# Fitting a helical minibinder to a HAD hydrolase

A surface that mixes aromatic rings, charged side chains and exposed backbone poses an awkward chemical problem: a binder has to cover the nonpolar parts while leaving each polar group either a partner or access to water. Such is the site considered here, on a HAD hydrolase of family IA, variant 3. None of these binders has been made or assayed, so structures and binding effects alike are predictions.

Target sequence: MGKKFFDEIELFLFDMDGLLFDTETIYVEYGREIAEKMGYTITKDVVEKTTGVTNDKARILFKEALGQDFPYDEMMGTVKDHIMEKAEKGEVPLKLGALELLEFLKKNNKQMILATSSDLDMAETLTKGKDIKKYFSHFVTAEDVTHGKPDPEVFLIGVEKAGTSPEKTVVFEDSFNGIRAAHAAGTFPIMVPDKLKPTEEIKKLVYKKFDNLLEVLDYFEGK

Starting binder sequence: SEREKEIEARKEELEEEFEEIFNGFFDEFLEAIKKLRKEKGAKNSKGLSKKDFAEYLKIRDEFLAKVHPEKDKFDAAVAKLRQ

Predicted complex (target, then binder):
Amino acid sequence: MGKKFFDEIELFLFDMDGLLFDTETIYVEYGREIAEKMGYTITKDVVEKTTGVTNDKARILFKEALGQDFPYDEMMGTVKDHIMEKAEKGEVPLKLGALELLEFLKKNNKQMILATSSDLDMAETLTKGKDIKKYFSHFVTAEDVTHGKPDPEVFLIGVEKAGTSPEKTVVFEDSFNGIRAAHAAGTFPIMVPDKLKPTEEIKKLVYKKFDNLLEVLDYFEGK
Amino acid sequence: SEREKEIEARKEELEEEFEEIFNGFFDEFLEAIKKLRKEKGAKNSKGLSKKDFAEYLKIRDEFLAKVHPEKDKFDAAVAKLRQ
């Protein structure tokens, strides 16, 4: 079903967190562990309320649930250090279908660029740890942009680096702000949700939505 | 089972119908962009000015607006196969 579309696409832009790597599960698991060491219990209700929100809003929600003395920034700093350590060891899992899709796109001579809100150091460590850095011709990271998602800058830089155009570009994203950015960039957003299902707004912005990257592969193969 | 085979066969017919409709709209979109770039002397992303990019976005949004209702009809038809 997607073969004609696939043949016209020259560039695939990949988000990193929640799309290629299962970093959100690690944040939740180790966040709960670190909070317990600090004397706090993070309930499922708190996790649900804080999923997909900005860092500033999450801080407010955690303090409302656990008390104004909750050391949110200390917890998050510790979790980030732990994720970097796991990334160095290659222990941050890839999302279902990530490797298969990267191999398929390489086999079909498609250009791929990593376009992430994370910094270069995290992006290189994660991709080296799973031996997938080789699939990407360029990285566009936090250091390369003036404005973060939902601003389209990160994706437009990727299009320019690839020497192509937005109408020949797909963006893979799991987040609402990432989809808004991809849509504003004039690219074709394909949403693969991590923790949050698309709202009615987001459904209008995406080209397609899939449950995982294996479904994306099936779509491009015409299955 | 025989019912499962019938459902899959009917689903394939629906997929072919939707693909034909989609390809028609996609061809119209591709032709519209080709005309825009020719009129503005632009062959790739480097050629569109900021003002011409807004025109591109309008064409892209019109394409999506045509495809989304057909995708919804397809999804509804597939869902009915299992009622």
């Amino acid at each position: 079903m997607g073969k004609k579309f696939f043949d016209e696409i020259e560039l695939f832009l990949f988000d990193m967190d929640g799309l290629l790597f299962d970093t959100e599960t690690i944040y939740v698991e180790y966040g709960r562990e670190i909070a317990e060491k600090m004397g706090y219990t993070i309930t499922k209700d708190v996790v649900e309320k804080t999923t997909g929100v900005t860092n500033d809003k999450a801080r407010i929600l955690f303090k409302e649930a656990l008390g104004q003395d909750f050391p949110y920034d200390e917890m998050m700093g510790t979790v980030k250090d732990h994720i970097m350590e796991k990334a160095e060891k290659g222990e941050v899992p890839l999302k279902l279908g990530a490797l298969e899709l990267l191999e398929f796109l390489k086999k079909n001579n498609k250009q791929m660029i990593l376009a992430t809100s994370s910094d270069l150091d995290m992006a290189e460590t994660l991709t080296k740890g799973k031996d997938i850095k080789k699939y990407f011709s360029h990285f566009v990271t936090a250091e390369d942009v003036t404005h973060g998602k939902p601003d389209p800058e990160v994706f437009l830089i990727g299009v320019e680096k690839a020497g192509t155009s937005p109408e020949k570009t797909v963006v893979f994203e799991d987040s609402f702000n990432g989809i808004r950015a991809a849509h504003a960039a004039g690219t074709f957003p394909i949403m693969v949700p991590d923790k949050l299902k698309p709202t009615e707004e987001i459904k209008k912005l995406v080209y397609k939505k899939f449950d995982n990257l294996l479904e994306v592969l099936d779509y491009f193969e015409g299955k | 089972s025989e019912r499962e085979k019938e459902i899959e066969a009917r689903k394939e017919e629906l997929e072919e119908e939707f693909e034909e409709i989609f390809n028609g709209f996609f061809d119209e979109f591709l032709e519209a962009i080709k005309k825009l770039r020719k009129e503005k002397g632009a062959k790739n992303s480097k050629g569109l000015s900021k003002k011409d990019f807004a025109e591109y976005l309008k064409i892209r949004d019109e394409f999506l607006a045509k495809v989304h209702p057909e995708k919804d009809k397809f999804d509804a038809a597939v869902a009915k196969l299992r009622q």

The 83-residue binder presents two helices joined by a loop. Each mutant is compared with the parent sequence, meaning the best design up to that point.

## The central face, around target F188

F63R, in binder helix 2, is expected to reduce affinity sharply. The phenylalanine rests against target F188, whereas the arginine mutant cannot be placed on the target with confidence. A charged group is probably a poor replacement in this ring-to-ring contact, and the parent sequence stays.

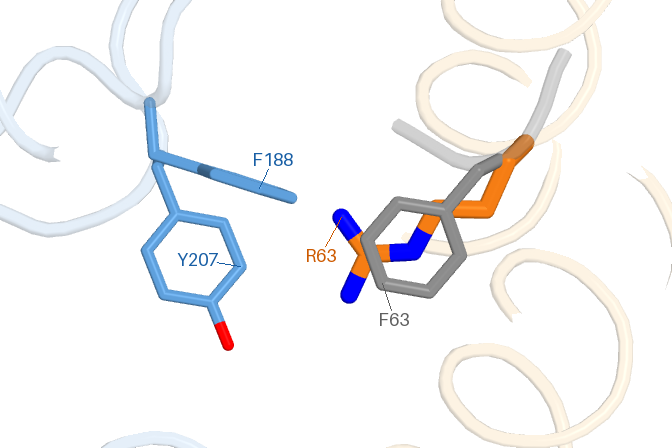
Binder substitution F63R, with the old side chain in gray, the new one in orange, and target F188 and Y207 in blue. Here and below, any dashes link polar atoms that lie close in one sampled model; the discussion ignores those that don't recur across predictions.

With F22I in helix 1 and F53R in helix 2, predicted affinity decreases greatly. In the parent, binder F22 lies against target F5 and Y207, and binder F53 covers target A185. The mutant has no reliable binding mode. Putting a charge over alanine is a plausible cause, but this pair cannot separate the two effects.

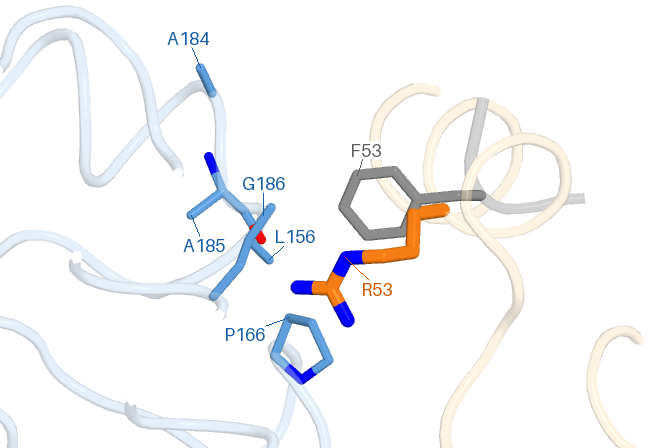
Binder F53R, overlaid on the parent's pose, with target L156, P166, A184, A185 and G186.

L57A, in helix 2, makes the modelled interaction much weaker. The leucine only grazes target H183, A184 and G186; alanine makes no lasting contact, and the binder shifts position. Such light contacts do not explain so large a loss.

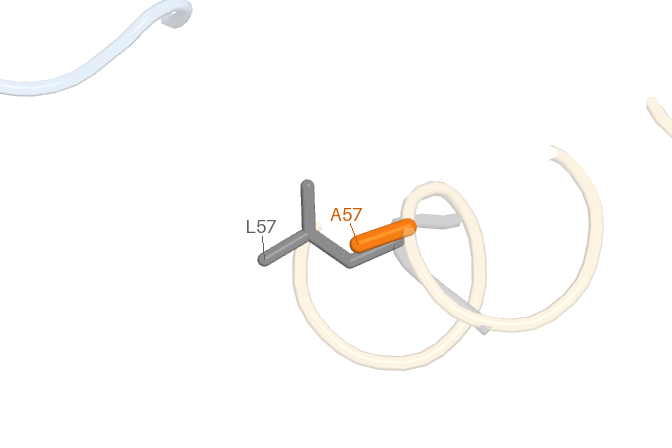
Binder L57A, with the parent overlaid on the mutant's pose and no target residue near enough to draw.

For F29H, in helix 1, predicted affinity decreases steeply. Binder F29 sits against target E167 and F188, and with histidine no dependable pose emerges. In this parent, at least, the interface seems unable to absorb the change to a smaller, more polar ring.

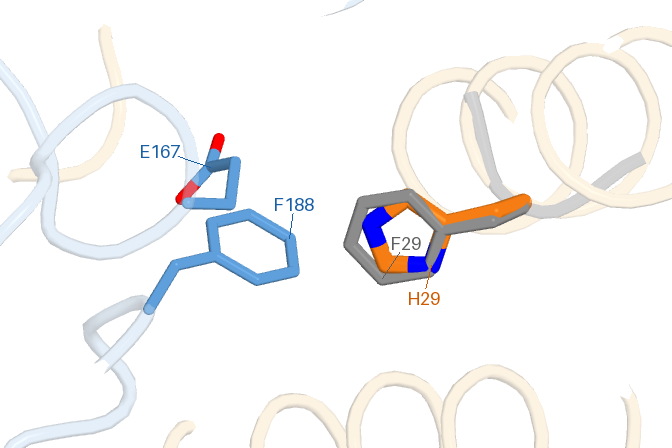
Binder F29H beside target E167 and F188.

## The flank near target M1 and Y207

F18L and F22I together, both in helix 1, are expected to enhance affinity. Binder residue 18 loses its steady contact with target M1, and residue 22, formerly against target F5 and Y207, now just brushes Y207. Meanwhile binder H68 gains a hydrogen bond to the backbone of target K203. Smaller side chains may let the helices settle better, though neither can be credited alone. Both enter the parent sequence, and the tolerance of I22 here casts suspicion on F53R in the earlier pair.

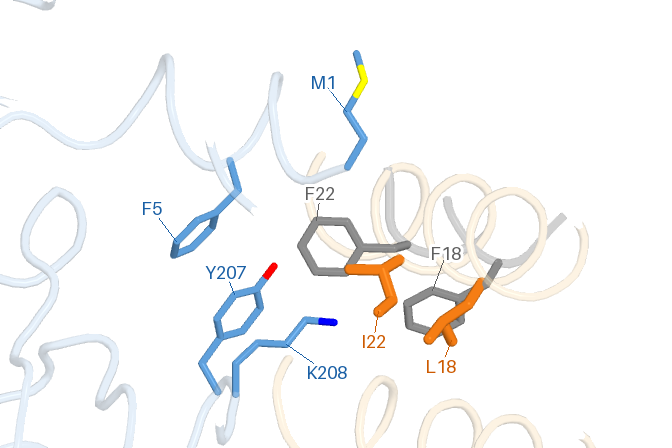
Binder F22I and F18L with target M1, F5, Y207 and K208.

## The binder's loop and the helix that follows

Combining K46T in the loop with L57P in helix 2 makes the modelled interaction far weaker. Binder K46 loses its glancing contacts with target E160 and T164, as does binder L57 with target H183, A184 and G186. Proline lacks the backbone NH that a helix needs and may distort helix 2, although K46T could contribute. Neither is kept.

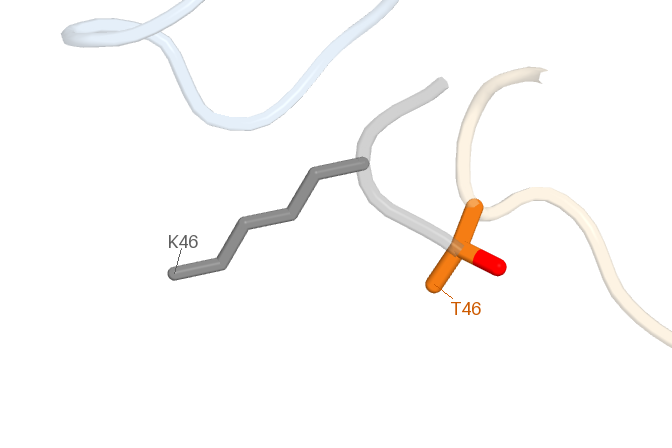
Binder K46T, with the parent overlaid on the mutant's pose and no target residue within drawing range.

## Along target Y207 and K208

Predicted affinity increases with K71F, in helix 2. The binder's lysine holds a positive charge close to target K208, whereas phenylalanine lies against both K208 and Y207. The likely benefit is twofold: a repulsion disappears, and a ring covers nonpolar surface. Binder L64 also gains packing against target F188 and V206, and binder V67 against target Y207. Binder I33 loses touch with target E167, and the H68 bond to target K203 goes. F71 joins the parent sequence.

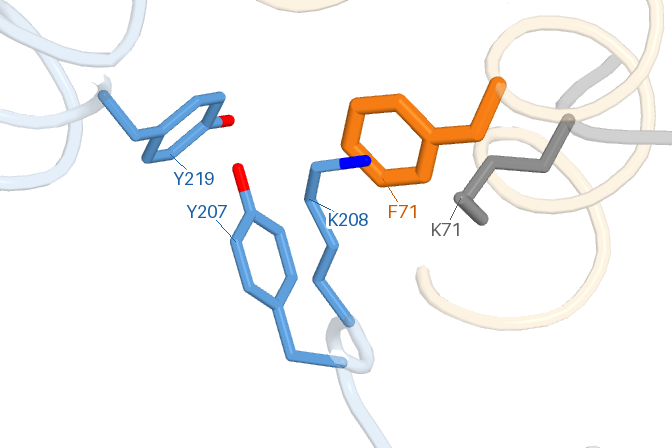
Binder K71F with target Y207, K208 and Y219.

The mutant carrying N44R in the loop and V67W in helix 2 is expected to reduce affinity. Binder residue 44 trades contact with target S165 for a salt bridge to target E10, and W67 keeps the packing on target Y207 while adding a hydrogen bond to its backbone. However, binder S45 loses its hydrogen bonds to target E167, and binder L64 leaves target V206. These losses may outweigh the attractive new contacts, and the parent is unchanged.

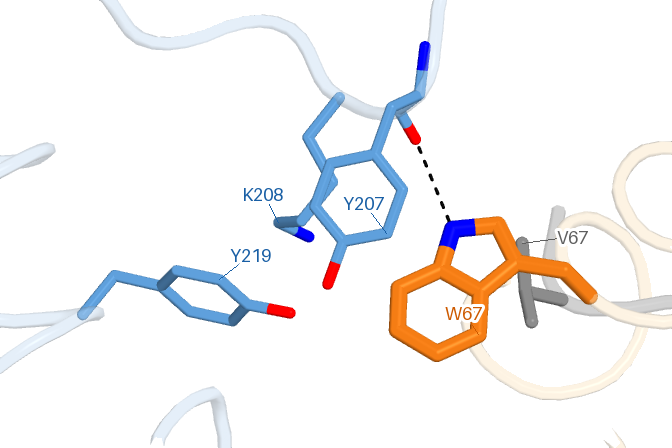
Binder V67W with target Y207, K208 and Y219.

When F29M is paired with F71I, the modelled interaction gets much weaker. Methionine still reaches target F188, as the phenylalanine does, but isoleucine only skims target Y207 and K208. Binder L64 loses target F188 and V206, and binder S45 its backbone bond to target E167. New contacts from binder I33 to target E167 and binder R60 to target G186 do not compensate. The pattern suggests that the ring at 71 matters, without clearing F29M.

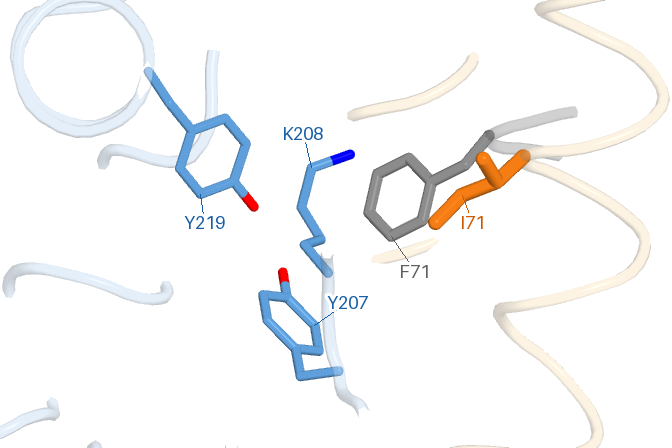
Binder F71I with target Y207, K208 and Y219.

## Helix 1 across target E167 and F5

R37F, in helix 1, is expected to enhance affinity. The arginine forms a salt bridge with target E167; phenylalanine leans on that residue instead, and binder I33 regains contact with it. An exposed salt bridge often yields little because water competes for both charges, so covering the glutamate's methylene groups may be worth more. F37 is carried forward.

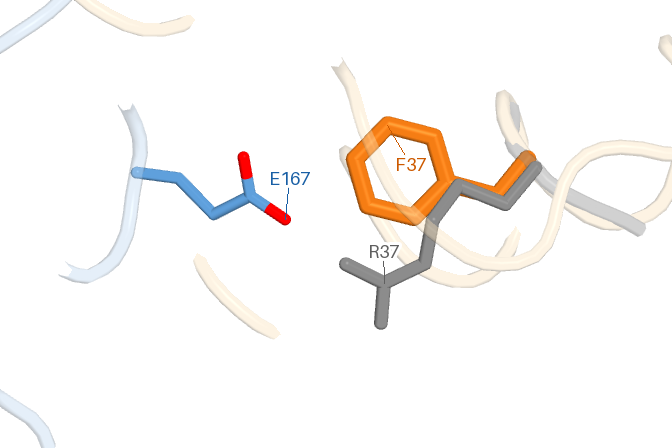
Binder R37F next to target E167.

With F26Y and F29H, predicted affinity is essentially unchanged. Tyrosine preserves the packing against target K4, F5 and E8, and histidine preserves that against target F188. F29H alone is very costly in the starting design, so either the intervening substitutions support the pose well enough to tolerate it, or F26Y compensates. The parent keeps both phenylalanines.

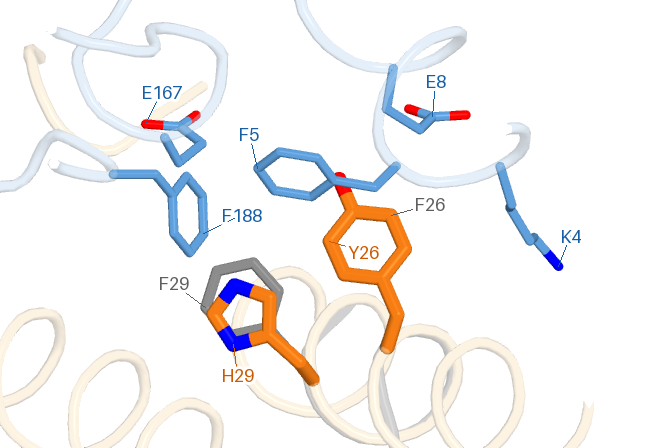
Binder F26Y and F29H with target K4, F5, E8, E167 and F188.

## Helix 2 beside target H183

The binder substitutions E8Q and L57S leave the modelled interaction about as strong as before. Binder residue 8 has no steady target contact in either form. Of the leucine's light contacts, serine retains only target H183, while binder E19, F53 and D61 gain contacts with target K3, G186 and H183, respectively. Leucine is thus dispensable in this setting, though the contacts do not explain why serine fares so differently from alanine. The pair is not adopted.

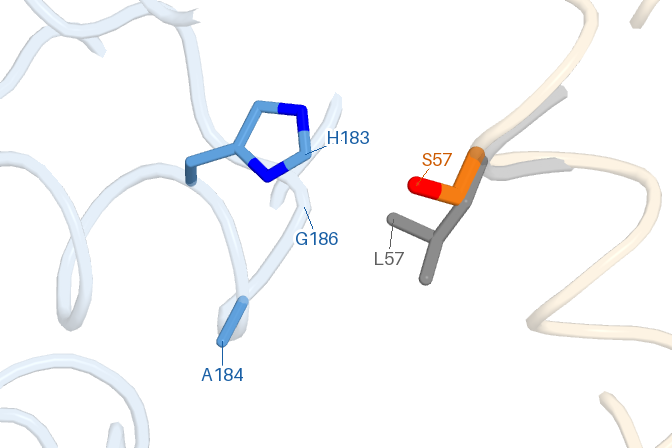
Binder L57S with target H183, A184 and G186.

Predicted affinity decreases with R60Y and D61E. Binder R60 hydrogen-bonds to target H183 and to the backbones of H183 and T187; tyrosine packs in the same area but keeps only the T187 bond. Binder E61 retains the aspartate's bond to target H183 and adds packing. Binder F53, L64 and V67 lose contact with target P166, F188 and Y207, respectively. Arginine's several donors probably suit these backbone carbonyls better than a lone hydroxyl, though D61E may share the blame.

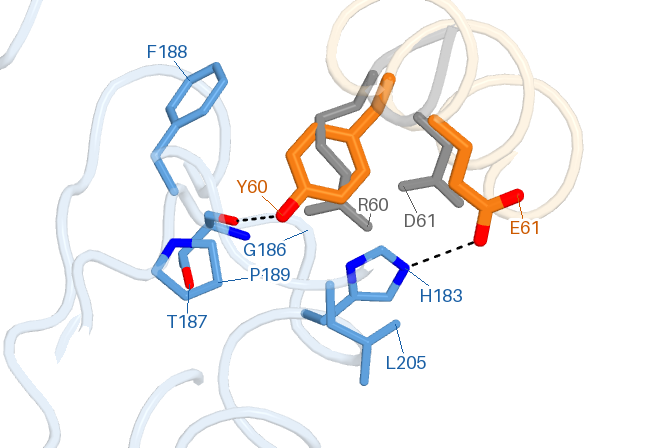
Binder R60Y and D61E with target H183, G186, T187, F188, P189 and L205.

## The target's N-terminal helix

F26H has little effect on predicted affinity. Histidine lies against target K4, F5 and E8 just as phenylalanine does, suggesting that this partly charged patch accepts rings of differing polarity. The parent retains F26.

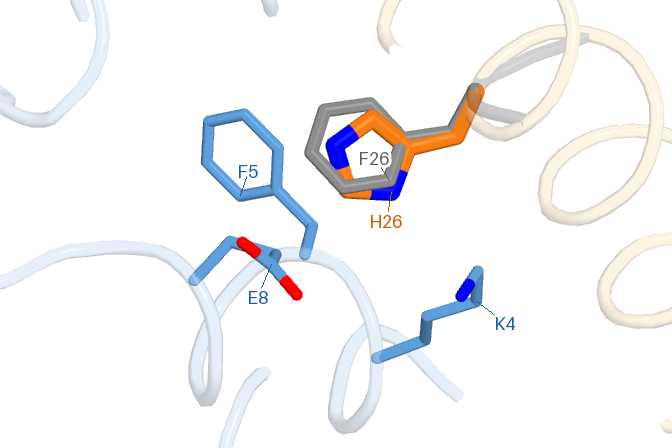
Binder F26H with target K4, F5 and E8.

With N23E, in helix 1, the modelled interaction holds roughly steady. Both side chains rest on target K4, and the glutamate forms no salt bridge with it. A nearby opposite charge apparently is not enough, and N23 stays.

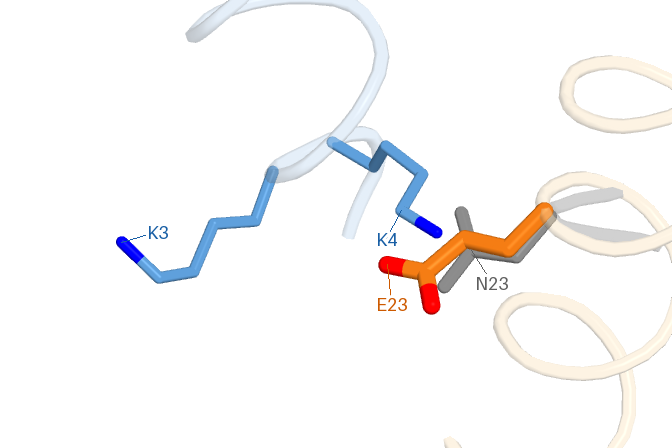
Binder N23E with target K3 and K4.

## The interface as a whole

The best design carries F18L, F22I, R37F and K71F. Its interface is modelled with confidence, and its predicted affinity is far higher than that of the start.

Final binder sequence: SEREKEIEARKEELEEELEEIINGFFDEFLEAIKKLFKEKGAKNSKGLSKKDFAEYLKIRDEFLAKVHPEFDKFDAAVAKLRQ

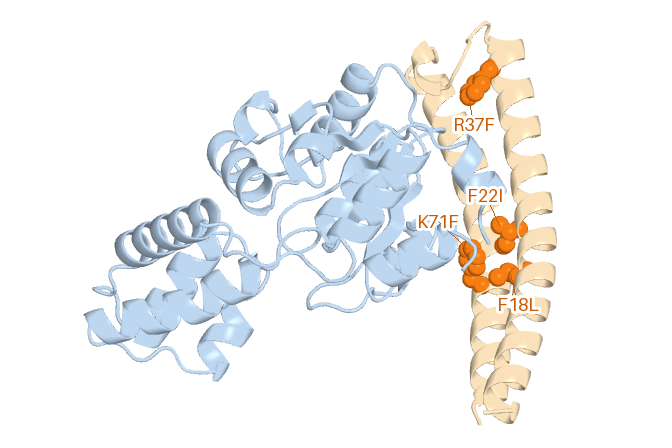
The final complex, with the target in pale blue, the binder in pale orange, and side chains that differ from the start as orange spheres.

The predictions favor a continuous nonpolar face on the binder: F29, F63 and L64 over target F188, V67 and an aromatic residue at 71 along target Y207, F53 on target A185, and I33 and F37 against target E167. Polar contacts complete it, with binder R60, Y56 and H68 bonding to target backbone, S45 to target E167, and D27 pairing with target K4. Smaller aliphatic residues are favored as a pair at binder positions 18 and 22, while 26 accepts each ring tried and 23 takes asparagine or glutamate.

The models disfavor arginine at binder position 63 and probably 53, a lysine facing target K208, and, less certainly, proline within helix 2 or replacement of R60. Positions 29 and 57 call for caution, since their tolerance varies with the substitution or its background. At this site, well-placed packing tends to do more for predicted affinity than an additional charge pair.